The chemical problem at this site on the bacterial DUF1805 domain-containing protein was its mixed surface: aromatic and aliphatic side chains lay among serines, histidines and acids, so a binder had to cover greasy patches without stranding polar groups. The starting point was a helical minibinder of 88 residues. All structures here, and every gain, loss or tie, were computed rather than measured.

Target sequence: MGRRAVAVGSGLGGGREMPAGACRAAGVWGMEARGRRGRIKEDCSRRRQLSRRSPIMALPHSENRTLEFDGGQAIGTTHQWPGGQYCAIHTANGLVGCGIYDIRSANEFSLAVAIARGTPAKPLREPEDLFDAKILEVSNAAEALGVKTGMTGREAVETLLAAK

Starting binder: HLIDEEFVHNIDILIQLLMSGNYKEFYKRLLSRAKDEKLRKIVKKRFKKFPKAMRKAKNEKQKQYPISKFITFIIFFQLAIAKAKAKQ

Backbone model:
């Protein structure tokens, strides 16, 4: 269950000239994480600037990767577009996601969703950033599976993996 | 598995159609995947709101909120479709 340990530093090594709120990655953590998210994180900052300067439209870009937990595998996703990004960790029974205010939509679709929010000091950009983040909202379906506000993202994912 | 490369690729296509303002193709693609009448109603209701919100935005900065909100909707909608397919 070690991927989390690898990202213990939260990946936020004050990287290089990254503004607050921009992507960060710790180079010591492998790729994905790679720090830096590292090149990618650098690219996130440049992506915003490129959107302002370049006539070339930035294309949306999404990635997925397998994450290992005590209860099994989950899929971490990122979705990036000009002006924003989301990350999430998906299980067969539901997901933990970042920064959306619309738990009502999750309930509308009967999806088990737990939402964490970042802060300027600890933005949520990569799925691994959710591990230690605090769950602030849960959908009705997630609550029924035992997910509670106040959990860490890791605890919420483990709860979803253990469901039924 | 609900999340695979096809899922991720489809999300990118939908975001690209949304961001480029190709709403006809976006709507067509979204509804073609919504076989459940409940899901189709949700799509029709929500889709009307996005063009209105984009028209009210005065600059690119003000457009970011409706864009972000609707991308979250796209992700949840595609998850609902994938979940429904897994139950067939």

## Design 1: positions 8, 15 and 71

With glutamate in place of Val8, valine in place of Ile15 and leucine in place of Ile71, the binder was predicted to be weaker than the start, the first incumbent. Glu8 added hydrogen bonds to target Asn64, Val15 reached target Trp81, and Leu71 reached target Tyr86 and Ile100. These added contacts did not explain the loss.

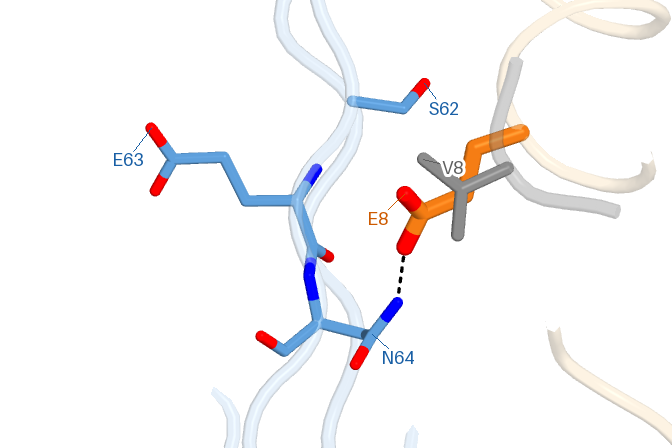
Glutamate in place of Val8 near target Ser62, Glu63 and Asn64, with the old side chain gray, the new one orange and target residues blue. In every panel, a dashed line is a polar contact in that particular model; the text follows the consensus of the predictions, so the two can differ.

## Design 2: positions 12 and 42

Once the binder took on valine in place of Asp12 and asparagine in place of Ile42, its predicted engagement was severely impaired. It could not be placed reliably on the target. Asp12 had hydrogen-bonded to target Ser62, and Ile42 had rested against target Glu108 and Phe109; losing either might have been responsible.

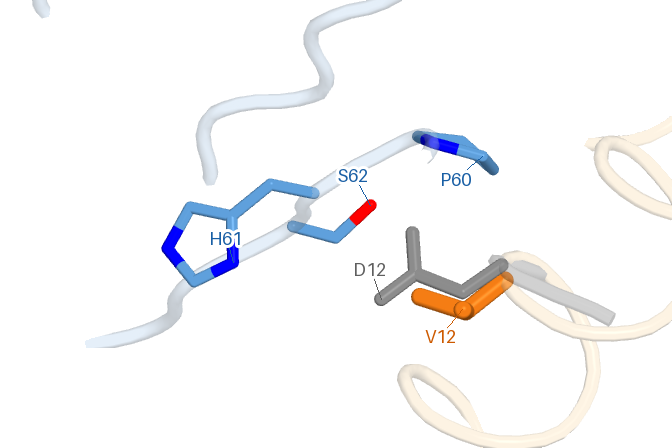
Valine in place of Asp12, laid onto the earlier pose, with target Pro60, His61 and Ser62.

## Design 3: positions 38 and 75

With arginine in place of Lys38 and serine in place of Ile75, the target was engaged worse in the model than by the incumbent. Position 38 only grazed the target either way. Ser75 traded packing against target His79 and Tyr86 for a hydrogen bond to Tyr86 and contact with Tyr101, and the binder shifted. Reduced nonpolar cover was a possible cause.

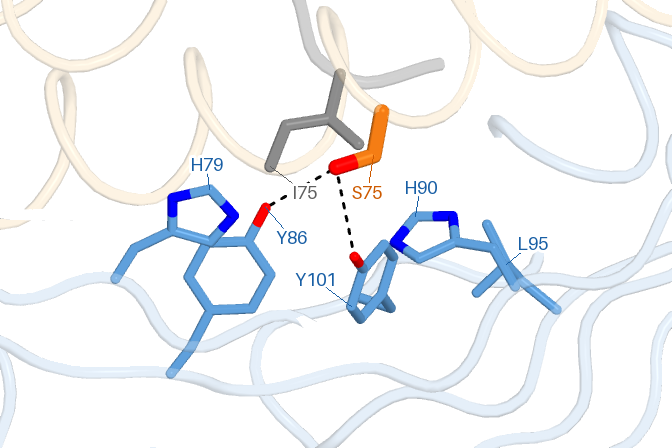
Serine in place of Ile75, with target His79, Tyr86 and Tyr101.

## Design 4: position 68

When lysine went in place of Ser68, the incumbent was outperformed in predicted binding. Serine on the binder's fourth helix had scarcely reached target Trp81, whereas lysine lay against both Trp81 and Ile100, probably using its long hydrocarbon stem. This became the incumbent.

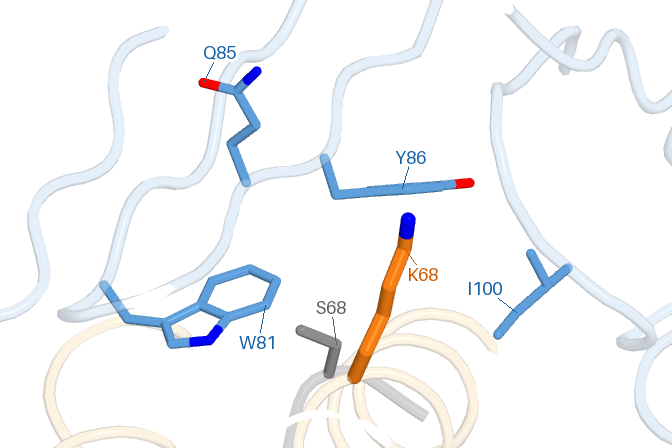
Lysine in place of Ser68, with target Trp81 and Ile100.

## Design 5: position 75

With aspartate in place of Ile75, the modelled binder held the target about as firmly. Asp75 left target His79 but hydrogen-bonded to target Tyr86 and Tyr101, which perhaps offset the cost of bringing a charge into the interface. The incumbent stayed.

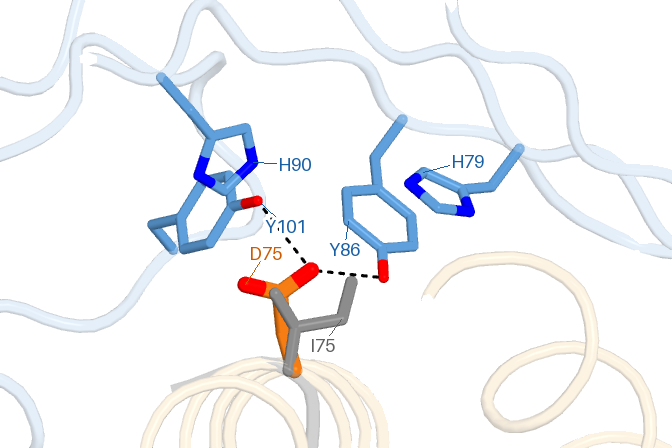
Aspartate in place of Ile75, with target Tyr86 and Tyr101.

## Design 6: positions 71 and 79

My read on phenylalanine in place of Ile71 with valine in place of Leu79 was a predicted gain in affinity. Ile71 had met only target Trp81; the ring also reached His79, Ile100 and Tyr101, plausibly filling an aromatic hollow. Binder Val79 kept target Leu111 but gave up His90. Both substitutions entered the incumbent, with the credit unassigned.

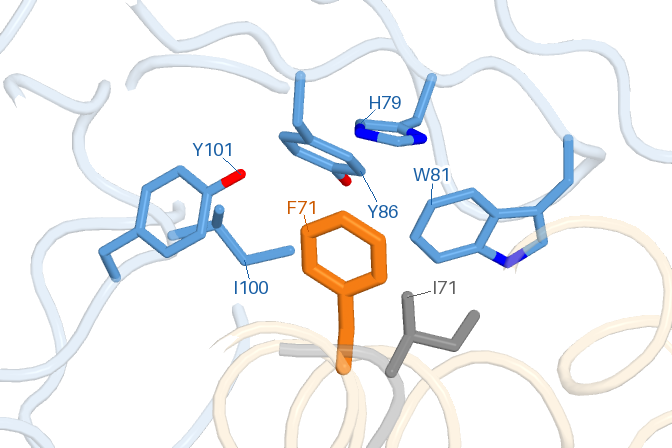
Phenylalanine in place of Ile71, with target His79, Trp81, Ile100 and Tyr101 and the old binder laid onto the new pose.

## Design 7: position 12

As a variant of the incumbent, phenylalanine in place of Asp12 gave a much weaker predicted binder. The hydrogen bonds to the side chain and backbone of target Ser62 vanished, leaving the ring against Pro60, and the binder moved. This lone substitution suggested that the first helix depended on a polar anchor.

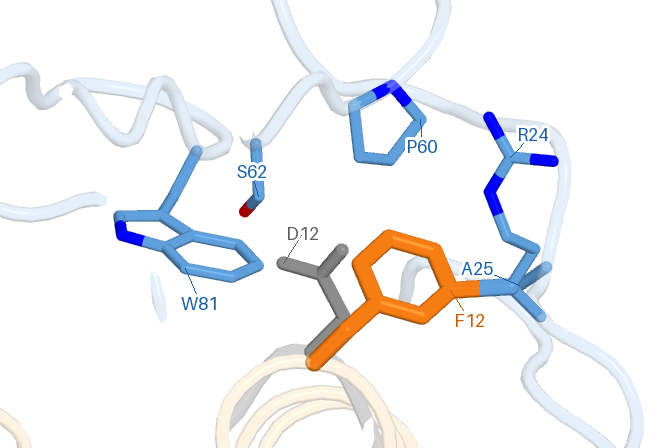
Phenylalanine in place of Asp12, with target Pro60 and Ser62 and the old binder laid onto the new pose.

## Design 8: position 75

When the current incumbent took on aspartate in place of Ile75, its computed engagement was badly impaired. Asp75 hydrogen-bonded to target Tyr101 but, unlike in design 5, not to Tyr86, and the binder shifted. With Phe71 and Val79 now nearby on the helix, the charge may have been harder to satisfy.

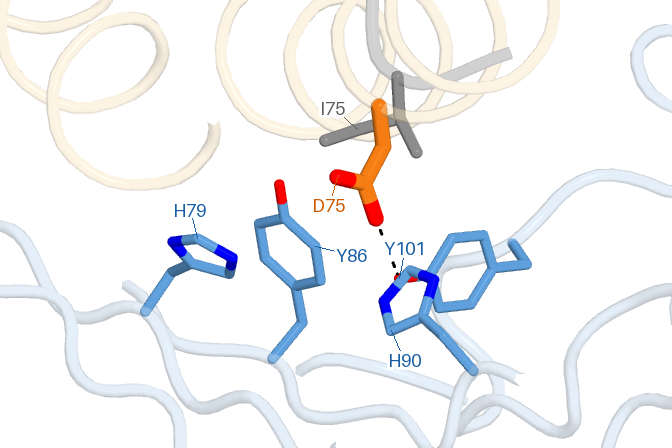
Aspartate in place of Ile75, with target Tyr86 and Tyr101.

## Design 9: positions 12, 75 and 76

With phenylalanine in place of Asp12, aspartate in place of Ile75 and leucine in place of Phe76, predicted engagement was far worse than the incumbent's. Asp75 bonded to both target tyrosines, but the hydrogen bonds to target Ser62 were gone, and Leu76 missed target Leu95 and Val113. The first two substitutions had each been costly alone, so this said little about leucine.

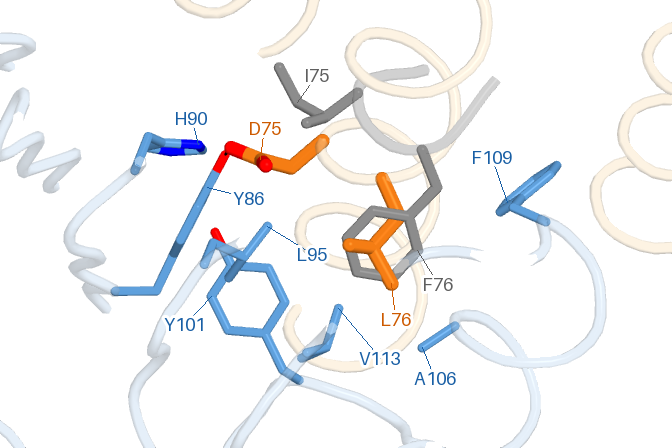
Leucine in place of Phe76 and aspartate in place of Ile75, with target Tyr86, Tyr101 and Phe109.

## Design 10: position 71

When valine went in place of Phe71, the incumbent remained the better predicted binder. Valine kept target Trp81 but lost His79, Ile100 and Tyr101. That supported the idea that the ring's reach had contributed in design 6.

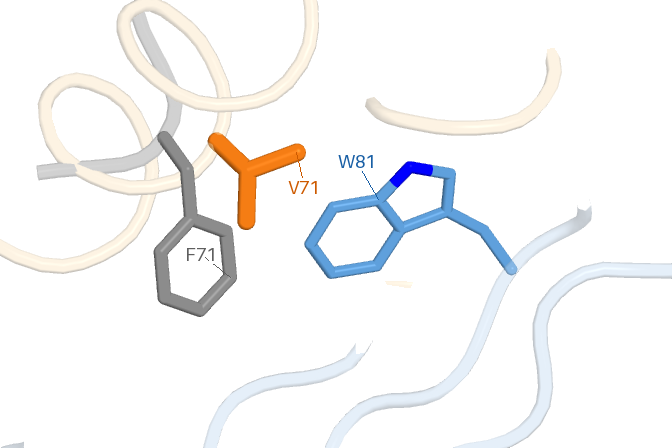
Valine in place of Phe71, with target Trp81 and the old binder laid onto the new pose.

## Design 11: positions 16 and 75

With tyrosine in place of Gln16 and aspartate in place of Ile75, the modelled binder held the target far less firmly. Tyr16 added target Leu59 to its Pro60 contact, while Asp75 kept Tyr101 and sat against target His90 and Leu95 in a shifted pose. Given design 8, aspartate was the likelier culprit.

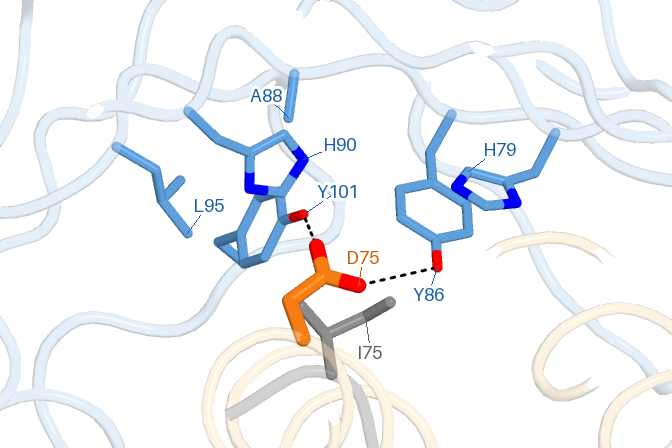
Aspartate in place of Ile75, with target His90, Leu95 and Tyr101.

## Design 12: positions 49 and 76

My read on glutamate in place of Lys49 with leucine in place of Phe76 was a predicted loss in affinity. Position 49 made no lasting contact before or after. Leu76 lost target Leu95 and Val113, the binder moved, and its Gln64 lost hydrogen bonds to target Trp81 and Gly83. Neither substitution could be blamed alone.

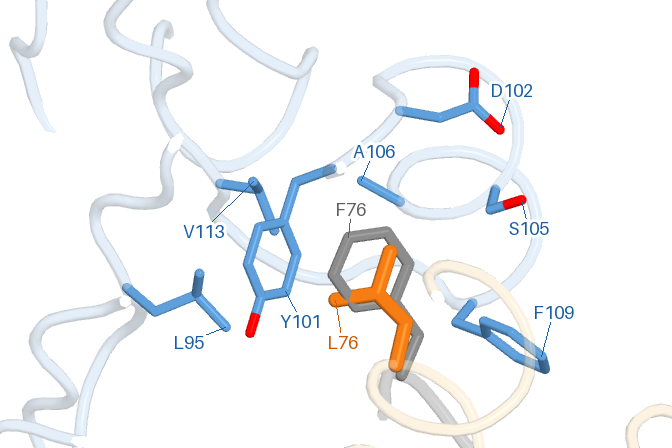
Leucine in place of Phe76, with target Leu95, Phe109 and Val113.

## Design 13: positions 42, 69 and 76

As a variant of the incumbent, leucine in place of Ile42, phenylalanine in place of Lys69 and leucine in place of Phe76 gave a stronger predicted binder. Leu42 kept target Glu108 and Phe109, and position 69 had no persistent partner either way. Leu76 released target Leu95, Tyr101 and Val113 but still covered Phe109 and Leu111.

The binder resettled, and its Lys49 replaced Arg46 in a salt bridge with target Glu108, something the glutamate of design 12 could not have done. No single substitution clearly explained the gain, and all three were carried forward.

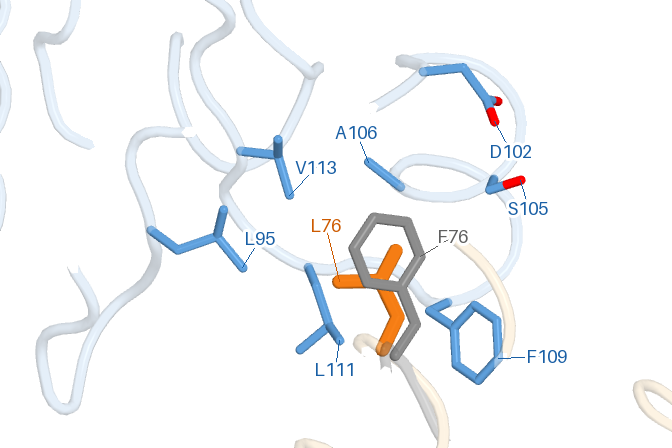
Leucine in place of Phe76, with target Ser105, Ala106, Phe109 and Leu111.

## Design 14: positions 15 and 71

Once the binder took on threonine in place of Ile15 and valine in place of Phe71, its predicted engagement was impaired. Thr15 retained target Pro60 and Trp81, but Val71 again reached only Trp81, and the shifted binder lost its Lys49 salt bridge. Removing the ring probably contributed, as in design 10.

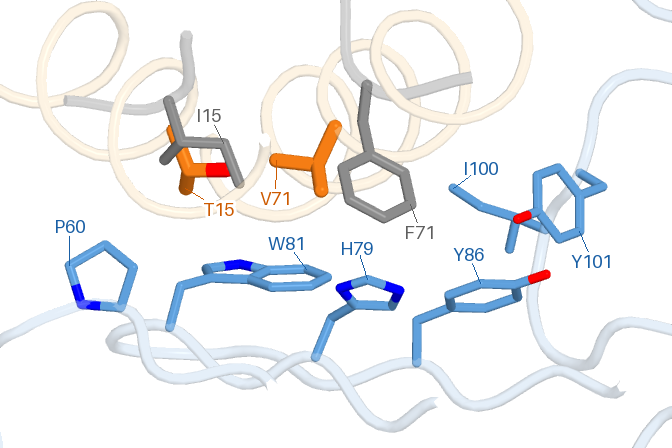
Valine in place of Phe71 and threonine in place of Ile15, with target Pro60, Trp81 and Tyr101.

## Design 15: positions 11, 12 and 15

With leucine in place of Ile11, phenylalanine in place of Asp12 and threonine in place of Ile15, the target was engaged far worse in the model. Leu11 added target Tyr86, and Thr15 traded target Pro60 for a hydrogen bond to His79. Neither made up for the missing bonds to target Ser62, the likeliest cause.

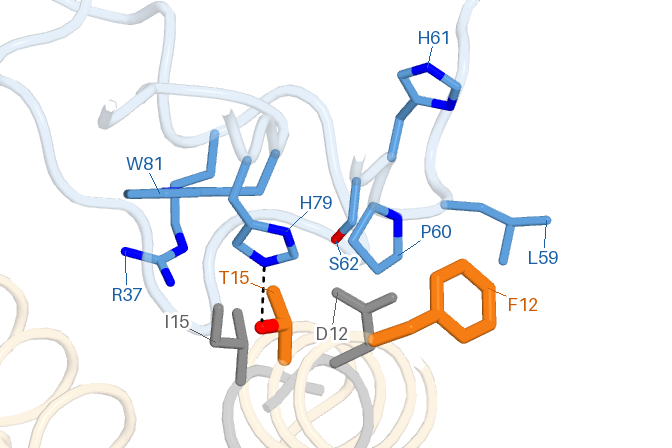
Phenylalanine in place of Asp12 and threonine in place of Ile15, with target Pro60, Ser62 and His79.

## What the target wanted

Design 13 was the best overall, predicted to bind far better than the start through a confidently modelled interface. It carried Leu42, Lys68, Phe69, Phe71, Leu76 and Val79.

Final binder: HLIDEEFVHNIDILIQLLMSGNYKEFYKRLLSRAKDEKLRKLVKKRFKKFPKAMRKAKNEKQKQYPIKFFFTFIILFQVAIAKAKAKQ

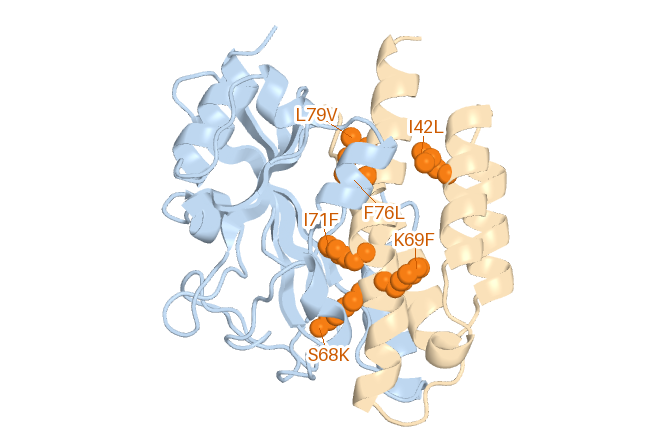
The final complex, with the target pale blue, the binder pale orange and the substituted side chains as orange spheres.

The predictions favored aspartate at binder position 12, hydrogen-bonded to target Ser62, and a large aromatic at 71 among target His79, Trp81, Ile100 and Tyr101. They preferred long lysine to serine at 68, where it ended up hydrogen-bonded to target Tyr86, and nonpolar isoleucine at 75 once Phe71 and Val79 were present. The best model also covered target Phe109 with binder Leu42, Phe73, Leu76 and Phe77 and paired binder Lys49 with target Glu108, though none of these was tested alone.

The predictions argued against a hydrophobic residue at 12, a small one at 71, and aspartate at 75 alongside Phe71 and Val79. They also warned against assuming that a substitution tolerated in one background would suit the next.